# Changes to a nanobody modelled against a DnaA-like protein

The target is a DnaA-like protein from Pedobacter, and the sequence used may be a single domain of it. The site is mostly helical and mixes hydrophobic and charged side chains. All structures and binding outcomes here come from computation, not measurement.

Target sequence: MKPVHIMEMVAEVCGVTTADMQGASRLPDILFAKYITVMILTEDQTADSEIIALFPKHNRIGILYHCRDAFNDLILYNRLFKNWYLESIKRLGDD

Starting nanobody sequence: QVQLVESGGGLVQAGGSLRLSCTASGRHFRIFAYAWFRQAPGKERDRVSAISSRDGTTWYHDSVKGRFTISRDNAKNTVYLQMNSLKPEDTAVYYCAALALFSESREEDYLYWGQGTQVTVSS

Structure prediction before any mutation:
């Protein structure tokens, strides 16, 4: 599945739009969708440059490290975030 | 949908070795963590070993530590369980299972299951 299609699927799971994810919004649901997308693409061994290209307002390697760190923290403590990640993974496996 | 197929089971004498294979269908083998479970007759199904998606971190049940080795080959979409120094108490049906988060250990957290392969260790 192409990286943009993974982002679209995660947006659907989280109830947000890809436009919001690519914009400047800092609303929690939008940030959660971004963090989940970055981590899935990282696990699927997508090149960092391809991942960065999905987020034109954050076109720097440093934003990827922030998303990965936020994922690692949220996955431990936030039940909603964990459930959205698990649903996203399930959809990829079912596809 | 992801489908998991185990192979490599059979009959072996105590002290012998077997290697189990679990081949996954689907595009996203790399995003999952995998585990091996086993179920002996009349017993609950227990987790034997697990391997992480991200860094290949492994976990082993104390009863198999030092004797069993889990590994994965992302190019072949395959997870292995190398079983050495087998004992009669290792006799069970062995199942491969996939999950999203390596830290999860409960059976209900596993998304996909193989059909199982029989391992019989004779004394």

The binder is a 123-residue nanobody (VHH), numbered sequentially rather than by an antibody scheme. Each candidate is made from, and compared with, the best design so far, initially the starting sequence.

## I31L + Y112W

The predicted effect of I31L + Y112W is strongly negative. In CDR1, Leu31 reaches target Ile40 but gives up the contacts Ile31 makes with target Asp44 and Leu92. In CDR3, Trp112 keeps a hydrogen bond to target Asp94 but lacks those from Tyr112 to the backbone of target Lys90 and Asp94. Binder Arg54 also loses its salt bridge to target Glu43. Neither change is kept.

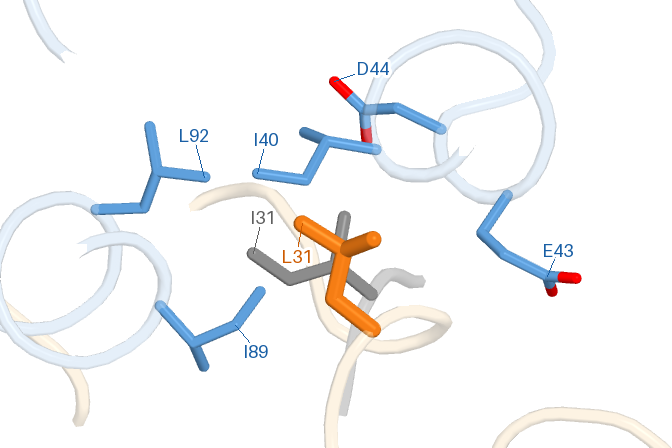
I31L beside target Ile40, Glu43, Asp44, Ile89 and Leu92, with the old side chain gray, the new one orange and target residues blue. These views use one predicted model apiece and draw its polar contacts as dashes; only those that persist from model to model count as bonds in the text.

## Y112W

Y112W alone is far inferior by the score and is dropped. The indole rests against target Lys90 and Gly93, but the backbone hydrogen bonds again disappear, and binder Ile31 loses contact with target Ile89 and Leu92. The tyrosine hydroxyl, which can both donate and accept hydrogen bonds, probably suits this helix end better than a larger ring.

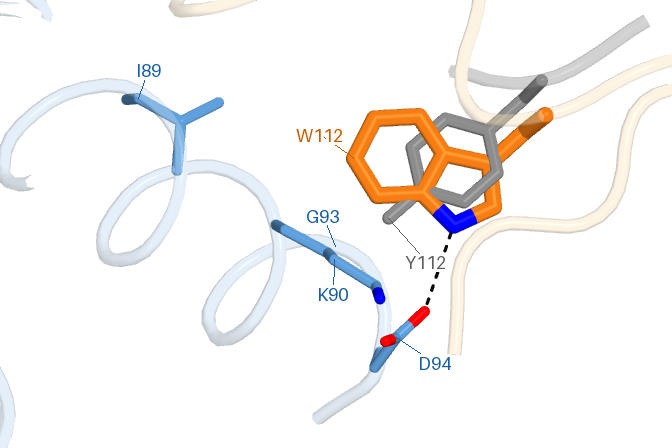
Y112W with target Ile89, Lys90, Gly93 and Asp94.

## I31L

For I31L alone, the predicted effect is neutral. Leucine exchanges target Leu92 for Ile40 while still touching Glu43, Asp44 and Ile89, so a similarly sized aliphatic side chain appears to serve equally well. This points to Y112W as the main cost in the earlier pair. Ile31 stays.

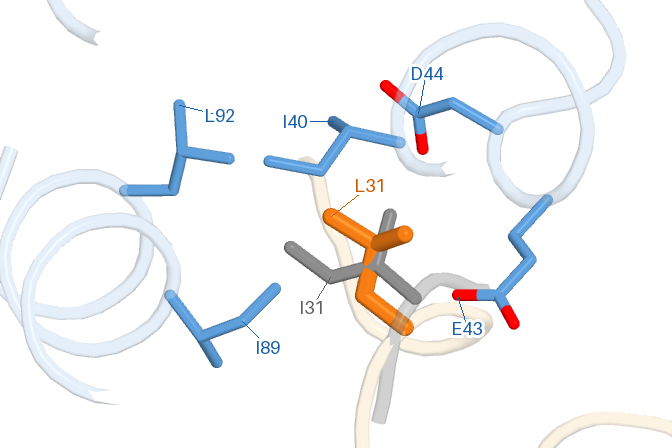
I31L with target Ile40, Glu43, Asp44, Ile89 and Leu92.

## H28F + I31Y + L101M

H28F + I31Y + L101M has a strongly negative predicted effect and is discarded. No reliable binding pose emerges, so only the old contacts can be read. In CDR1, phenylalanine cannot reproduce the His28 hydrogen bond to target Asp44, and tyrosine may crowd position 31. In CDR3, flexible methionine replaces Leu101, which lies against target Ile75, Lys82, Tyr85 and Leu86. Any of these could be responsible.

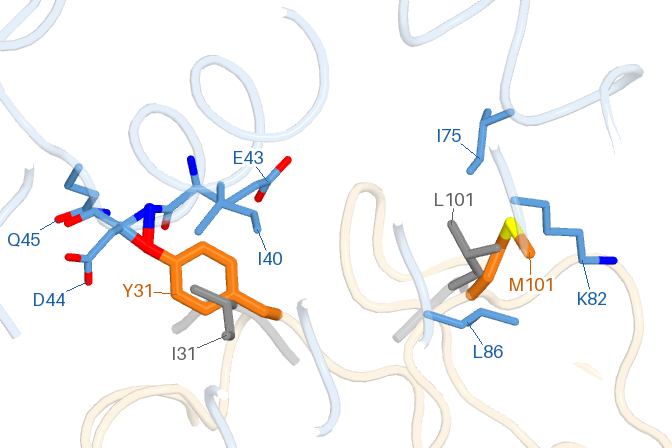
I31Y and L101M with target Ile40, Glu43, Asp44, Gln45, Ile75, Lys82 and Leu86.

## H28D + L101E

By the score, H28D + L101E is much inferior, and its placement on the target is uncertain. Asp28 would bring a negative charge near target Asp44, while Glu101 would put one on a largely hydrophobic patch. Repulsion and the cost of burying charge are both plausible causes. The starting sequence remains the best design so far.

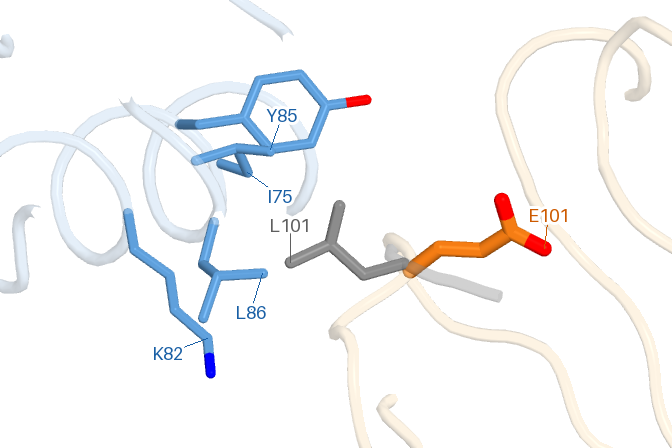
L101E, overlaid on the earlier design's pose, with target Ile75, Lys82, Tyr85 and Leu86.

## R30S + S53V + A100G

The predicted effect of R30S + S53V + A100G is positive. In CDR1, Ser30 gives up the arginine's salt bridge and backbone hydrogen bond to target Asp44, bonding instead to the backbone of target Glu43. In CDR2, Val53 packs against that glutamate, which Ser53 only grazes. In CDR3, Gly100 loosens the alanine's contact with target Ile89.

A closer fit around target Glu43 may outweigh the lost charge pair, although no change is isolated here. All three are carried forward.

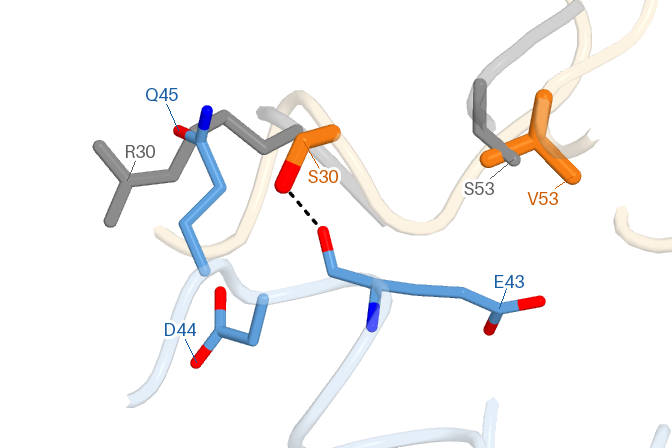
R30S and S53V with target Glu43, Asp44 and Gln45.

## H28N + G100R + L101H

H28N + G100R + L101H proves far inferior by the score, with no dependable pose, and is not retained. Asn28 offers less surface than histidine to target Met1 and Leu92. Arg100 and His101 bring polar groups toward target Tyr85, Leu86 and Ile89, where they may be poorly accommodated.

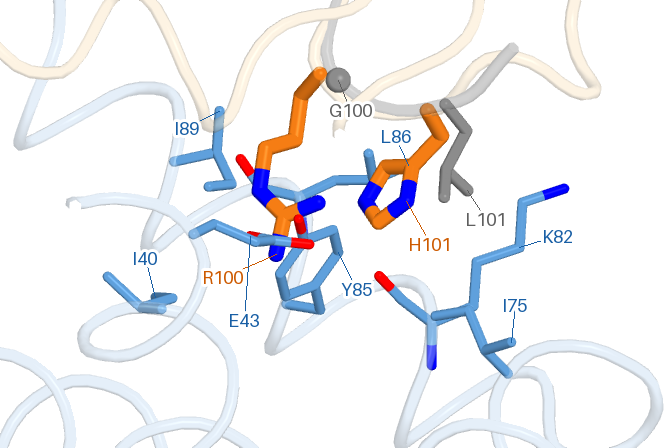
L101H and G100R, overlaid on the earlier design's pose, with target Ile40, Glu43, Ile75, Lys82, Tyr85, Leu86 and Ile89.

## R54N

R54N has a positive predicted effect and joins the best design so far. In CDR2, Arg54 forms a salt bridge with target Glu43 and lies against target Phe71, whereas Asn54 only brushes target Thr42 and Glu43. The contacts do not explain the gain. Possibly the salt bridge does not repay the cost of immobilizing a long, well-hydrated side chain.

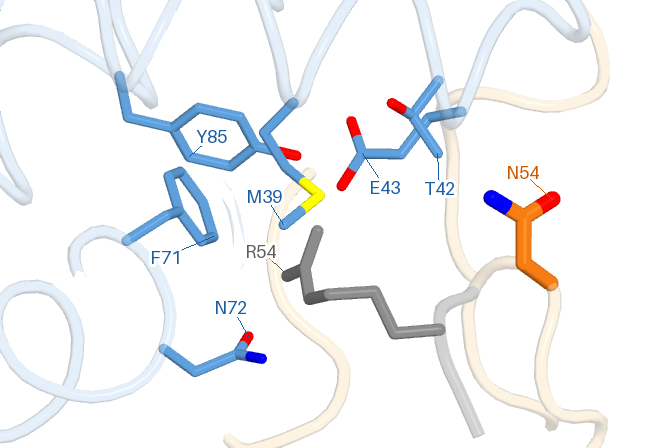
R54N with target Met39, Thr42, Glu43, Phe71, Asn72 and Tyr85.

## I31T + G100D + Y112W

With I31T + G100D + Y112W, the predicted effect is severely negative, and the complex cannot be modelled with confidence. Thr31 offers less hydrophobic surface to target Ile89 and Leu92, and Asp100 places a charge near target Leu86 and Ile89. Because Y112W is costly by itself, the other two changes cannot be judged. None is kept.

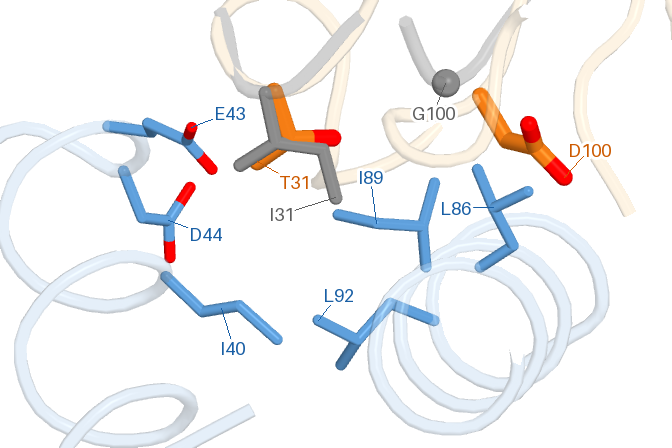
I31T and G100D, overlaid on the earlier design's pose, with target Ile40, Glu43, Asp44, Leu86, Ile89 and Leu92.

## I31D + G100Y

I31D + G100Y is greatly inferior by the score and is set aside without a trustworthy pose. Asp31 would replace hydrophobic packing with a carboxylate beside target Glu43 and Asp44. Tyr100 would need room for a ring where even alanine reaches target Ile89. Repulsion, crowding or both may be at work.

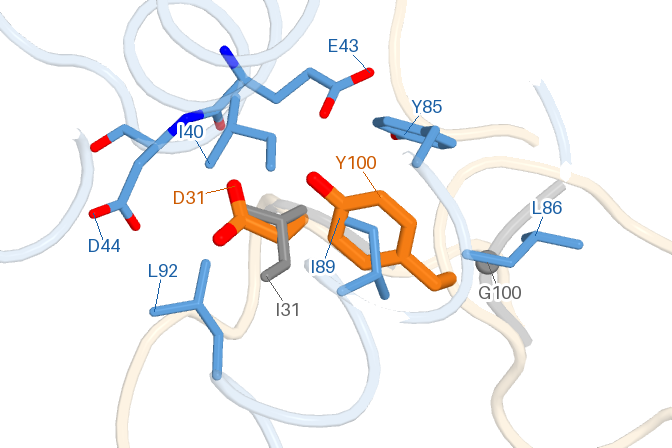
I31D and G100Y, overlaid on the earlier design's pose, with target Ile40, Glu43, Asp44, Tyr85, Leu86, Ile89 and Leu92.

## H28W + L99A

For H28W + L99A, the predicted effect is positive, and both changes are carried forward. Trp28 keeps the histidine's packing with target Met1, Asp44 and Leu92 and extends to Ile6. Its hydrogen bond goes to the backbone of target Leu92 instead of to Asp44. Binder Arg27 switches its salt bridge from target Asp95 to Asp44, and binder Leu111 gains contact with target Lys90.

The indole plausibly helps by covering more hydrophobic surface while still donating a hydrogen bond. Position 99 in CDR3 has no persistent target contact before or after, but it could influence loop shape, so the credit cannot be divided.

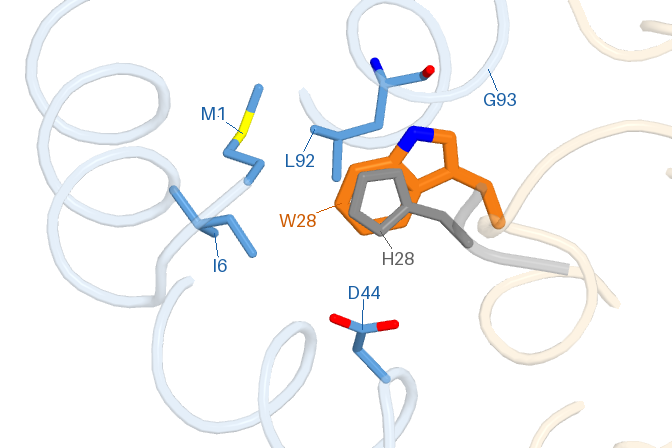
H28W with target Met1, Ile6, Asp44, Leu92 and Gly93.

## F32I

The single change F32I is far inferior by the score and leaves no credible pose. In CDR1, the Phe32 ring covers target Ile89 and Gly93, whose lack of a side chain lets a flat group approach the helix. Isoleucine, branched next to the backbone, may fit this space poorly or distort the loop. Phe32 stays.

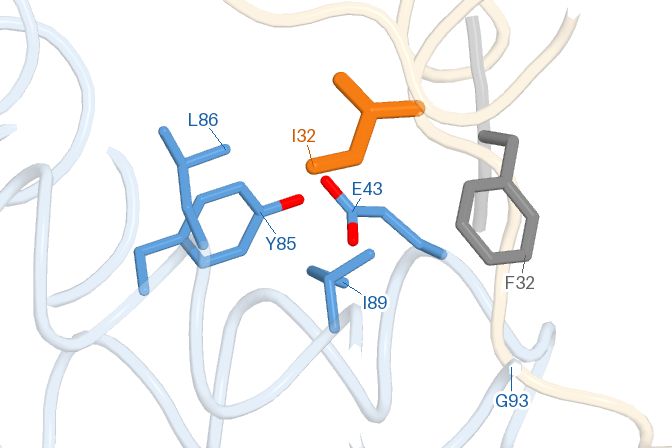
F32I, overlaid on the earlier design's pose, with target Glu43, Tyr85, Leu86, Ile89 and Gly93.

## G100A

G100A makes essentially no difference to the score and is not adopted. The restored methyl group meets target Ile89, and binder Asn54 settles against target Glu43. Either small residue seems to fit, suggesting that the earlier three-change gain owes more to positions 30 and 53, though the surrounding sequence has since changed.

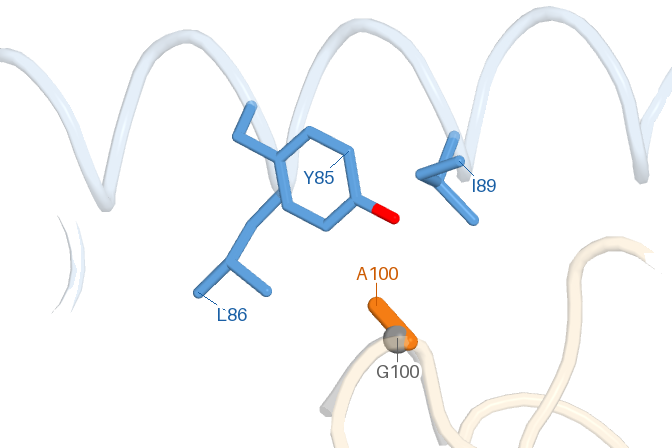
G100A with target Tyr85, Leu86 and Ile89.

## I31H + V53K + G100W

The predicted effect of I31H + V53K + G100W is strongly negative, and no pose is well supported. Lys53 could in principle pair with target Glu43, but it replaces the valine packed there. His31 makes a hydrophobic contact more polar, and Trp100 probably crowds target Tyr85 and Ile89. The causes are not separable, and all three changes are dropped.

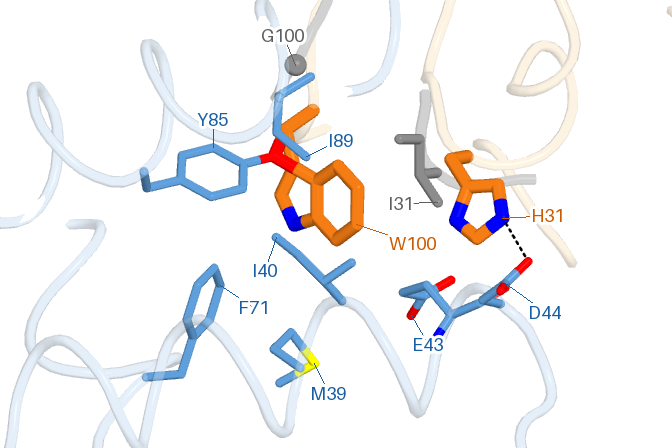
I31H and G100W with target Met39, Ile40, Glu43, Asp44, Phe71, Tyr85 and Ile89.

## F32L

F32L is about level by the score, so Phe32 remains. Leucine only skims target Ile89 and no longer covers Gly93, so the ring's contacts appear dispensable. Since leucine and isoleucine are isomers, the earlier loss more likely reflects branching near the backbone than a missing aromatic ring.

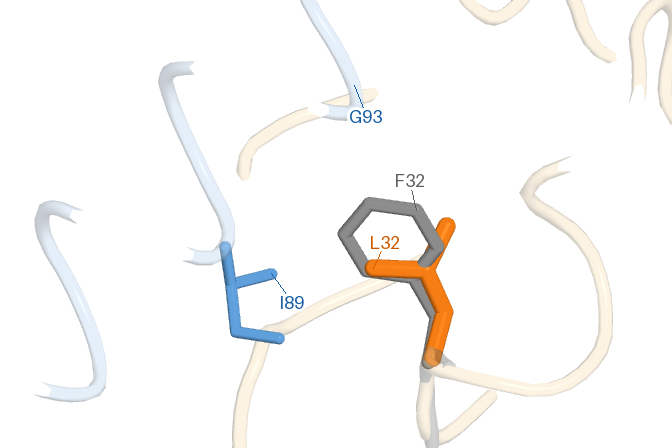
F32L with target Ile89 and Gly93.

## F32W + E104N

F32W + E104N is inferior by the score and is not kept. Trp32 preserves the packing on target Ile89 and Gly93. In CDR3, neutral Asn104 loses the glutamate's salt bridge to target Lys82 and makes only glancing contact with target Leu86. The lost charge pair is the more visible explanation, but a cost from the larger ring is not excluded.

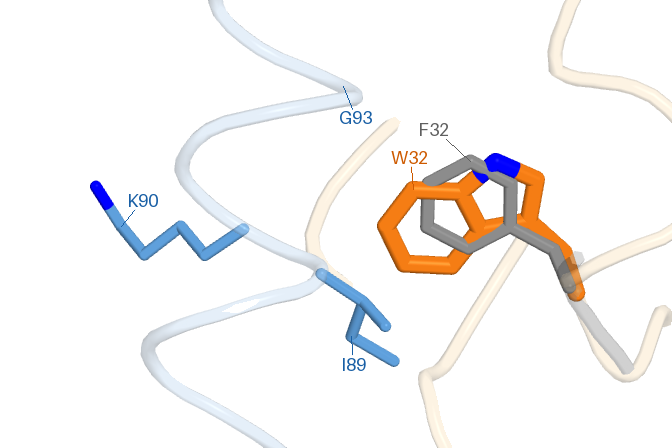
F32W with target Ile89, Lys90 and Gly93.

## W28G + E104K + Y112D

W28G + E104K + Y112D has a strongly negative predicted effect, yields no reliable pose and is discarded. Gly28 removes the indole lying against target Met1, Ile6 and Leu92. Lys104 would face a like charge at target Lys82, as would Asp112 at target Asp94. Each could contribute to the loss.

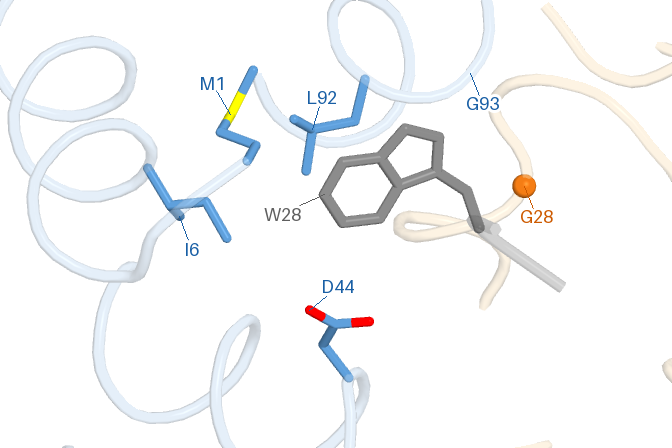
W28G, overlaid on the earlier design's pose, with target Met1, Ile6, Asp44, Leu92 and Gly93.

## The resulting design

The best design overall carries H28W + R30S + S53V + R54N + L99A + A100G. It is far superior to the start by the score, and its interface is predicted with confidence.

Final nanobody sequence: QVQLVESGGGLVQAGGSLRLSCTASGRWFSIFAYAWFRQAPGKERDRVSAISVNDGTTWYHDSVKGRFTISRDNAKNTVYLQMNSLKPEDTAVYYCAAAGLFSESREEDYLYWGQGTQVTVSS

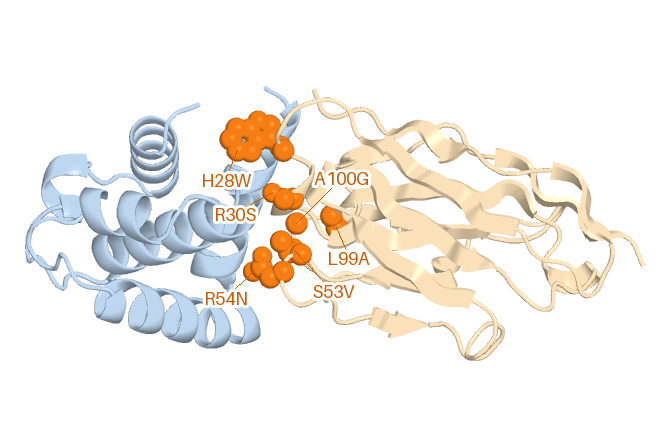
The final complex, with the target pale blue, the binder pale orange and side chains that differ from the start as orange spheres.

## What the predictions favor

The predictions favor hydrophobic coverage of the target's helices, edged by specific polar contacts. On the binder, this means Trp28 against target Met1, Ile6 and Leu92, isoleucine or leucine at 31, and phenylalanine or leucine at 32, with both positions near target Ile89. Leu101 covers target Ile75, Tyr85 and Leu86, although it is never varied alone.

Binder Tyr112 supplies hydrogen bonds to target Lys90 and Asp94, while binder Glu104 and Arg27 pair with target Lys82 and Asp44, respectively. Near target Glu43, the preferred design has compact Ser30, Val53 and Asn54, so an acidic surface need not call for arginine. Binder position 100 accepts glycine or alanine.

The clearest changes to avoid are F32I and Y112W, each costly by itself. Evidence from combined changes also argues against bulk or charge at 100, polar residues at 31 and 101, loss of the acid at 104, and like charges facing each other across the interface.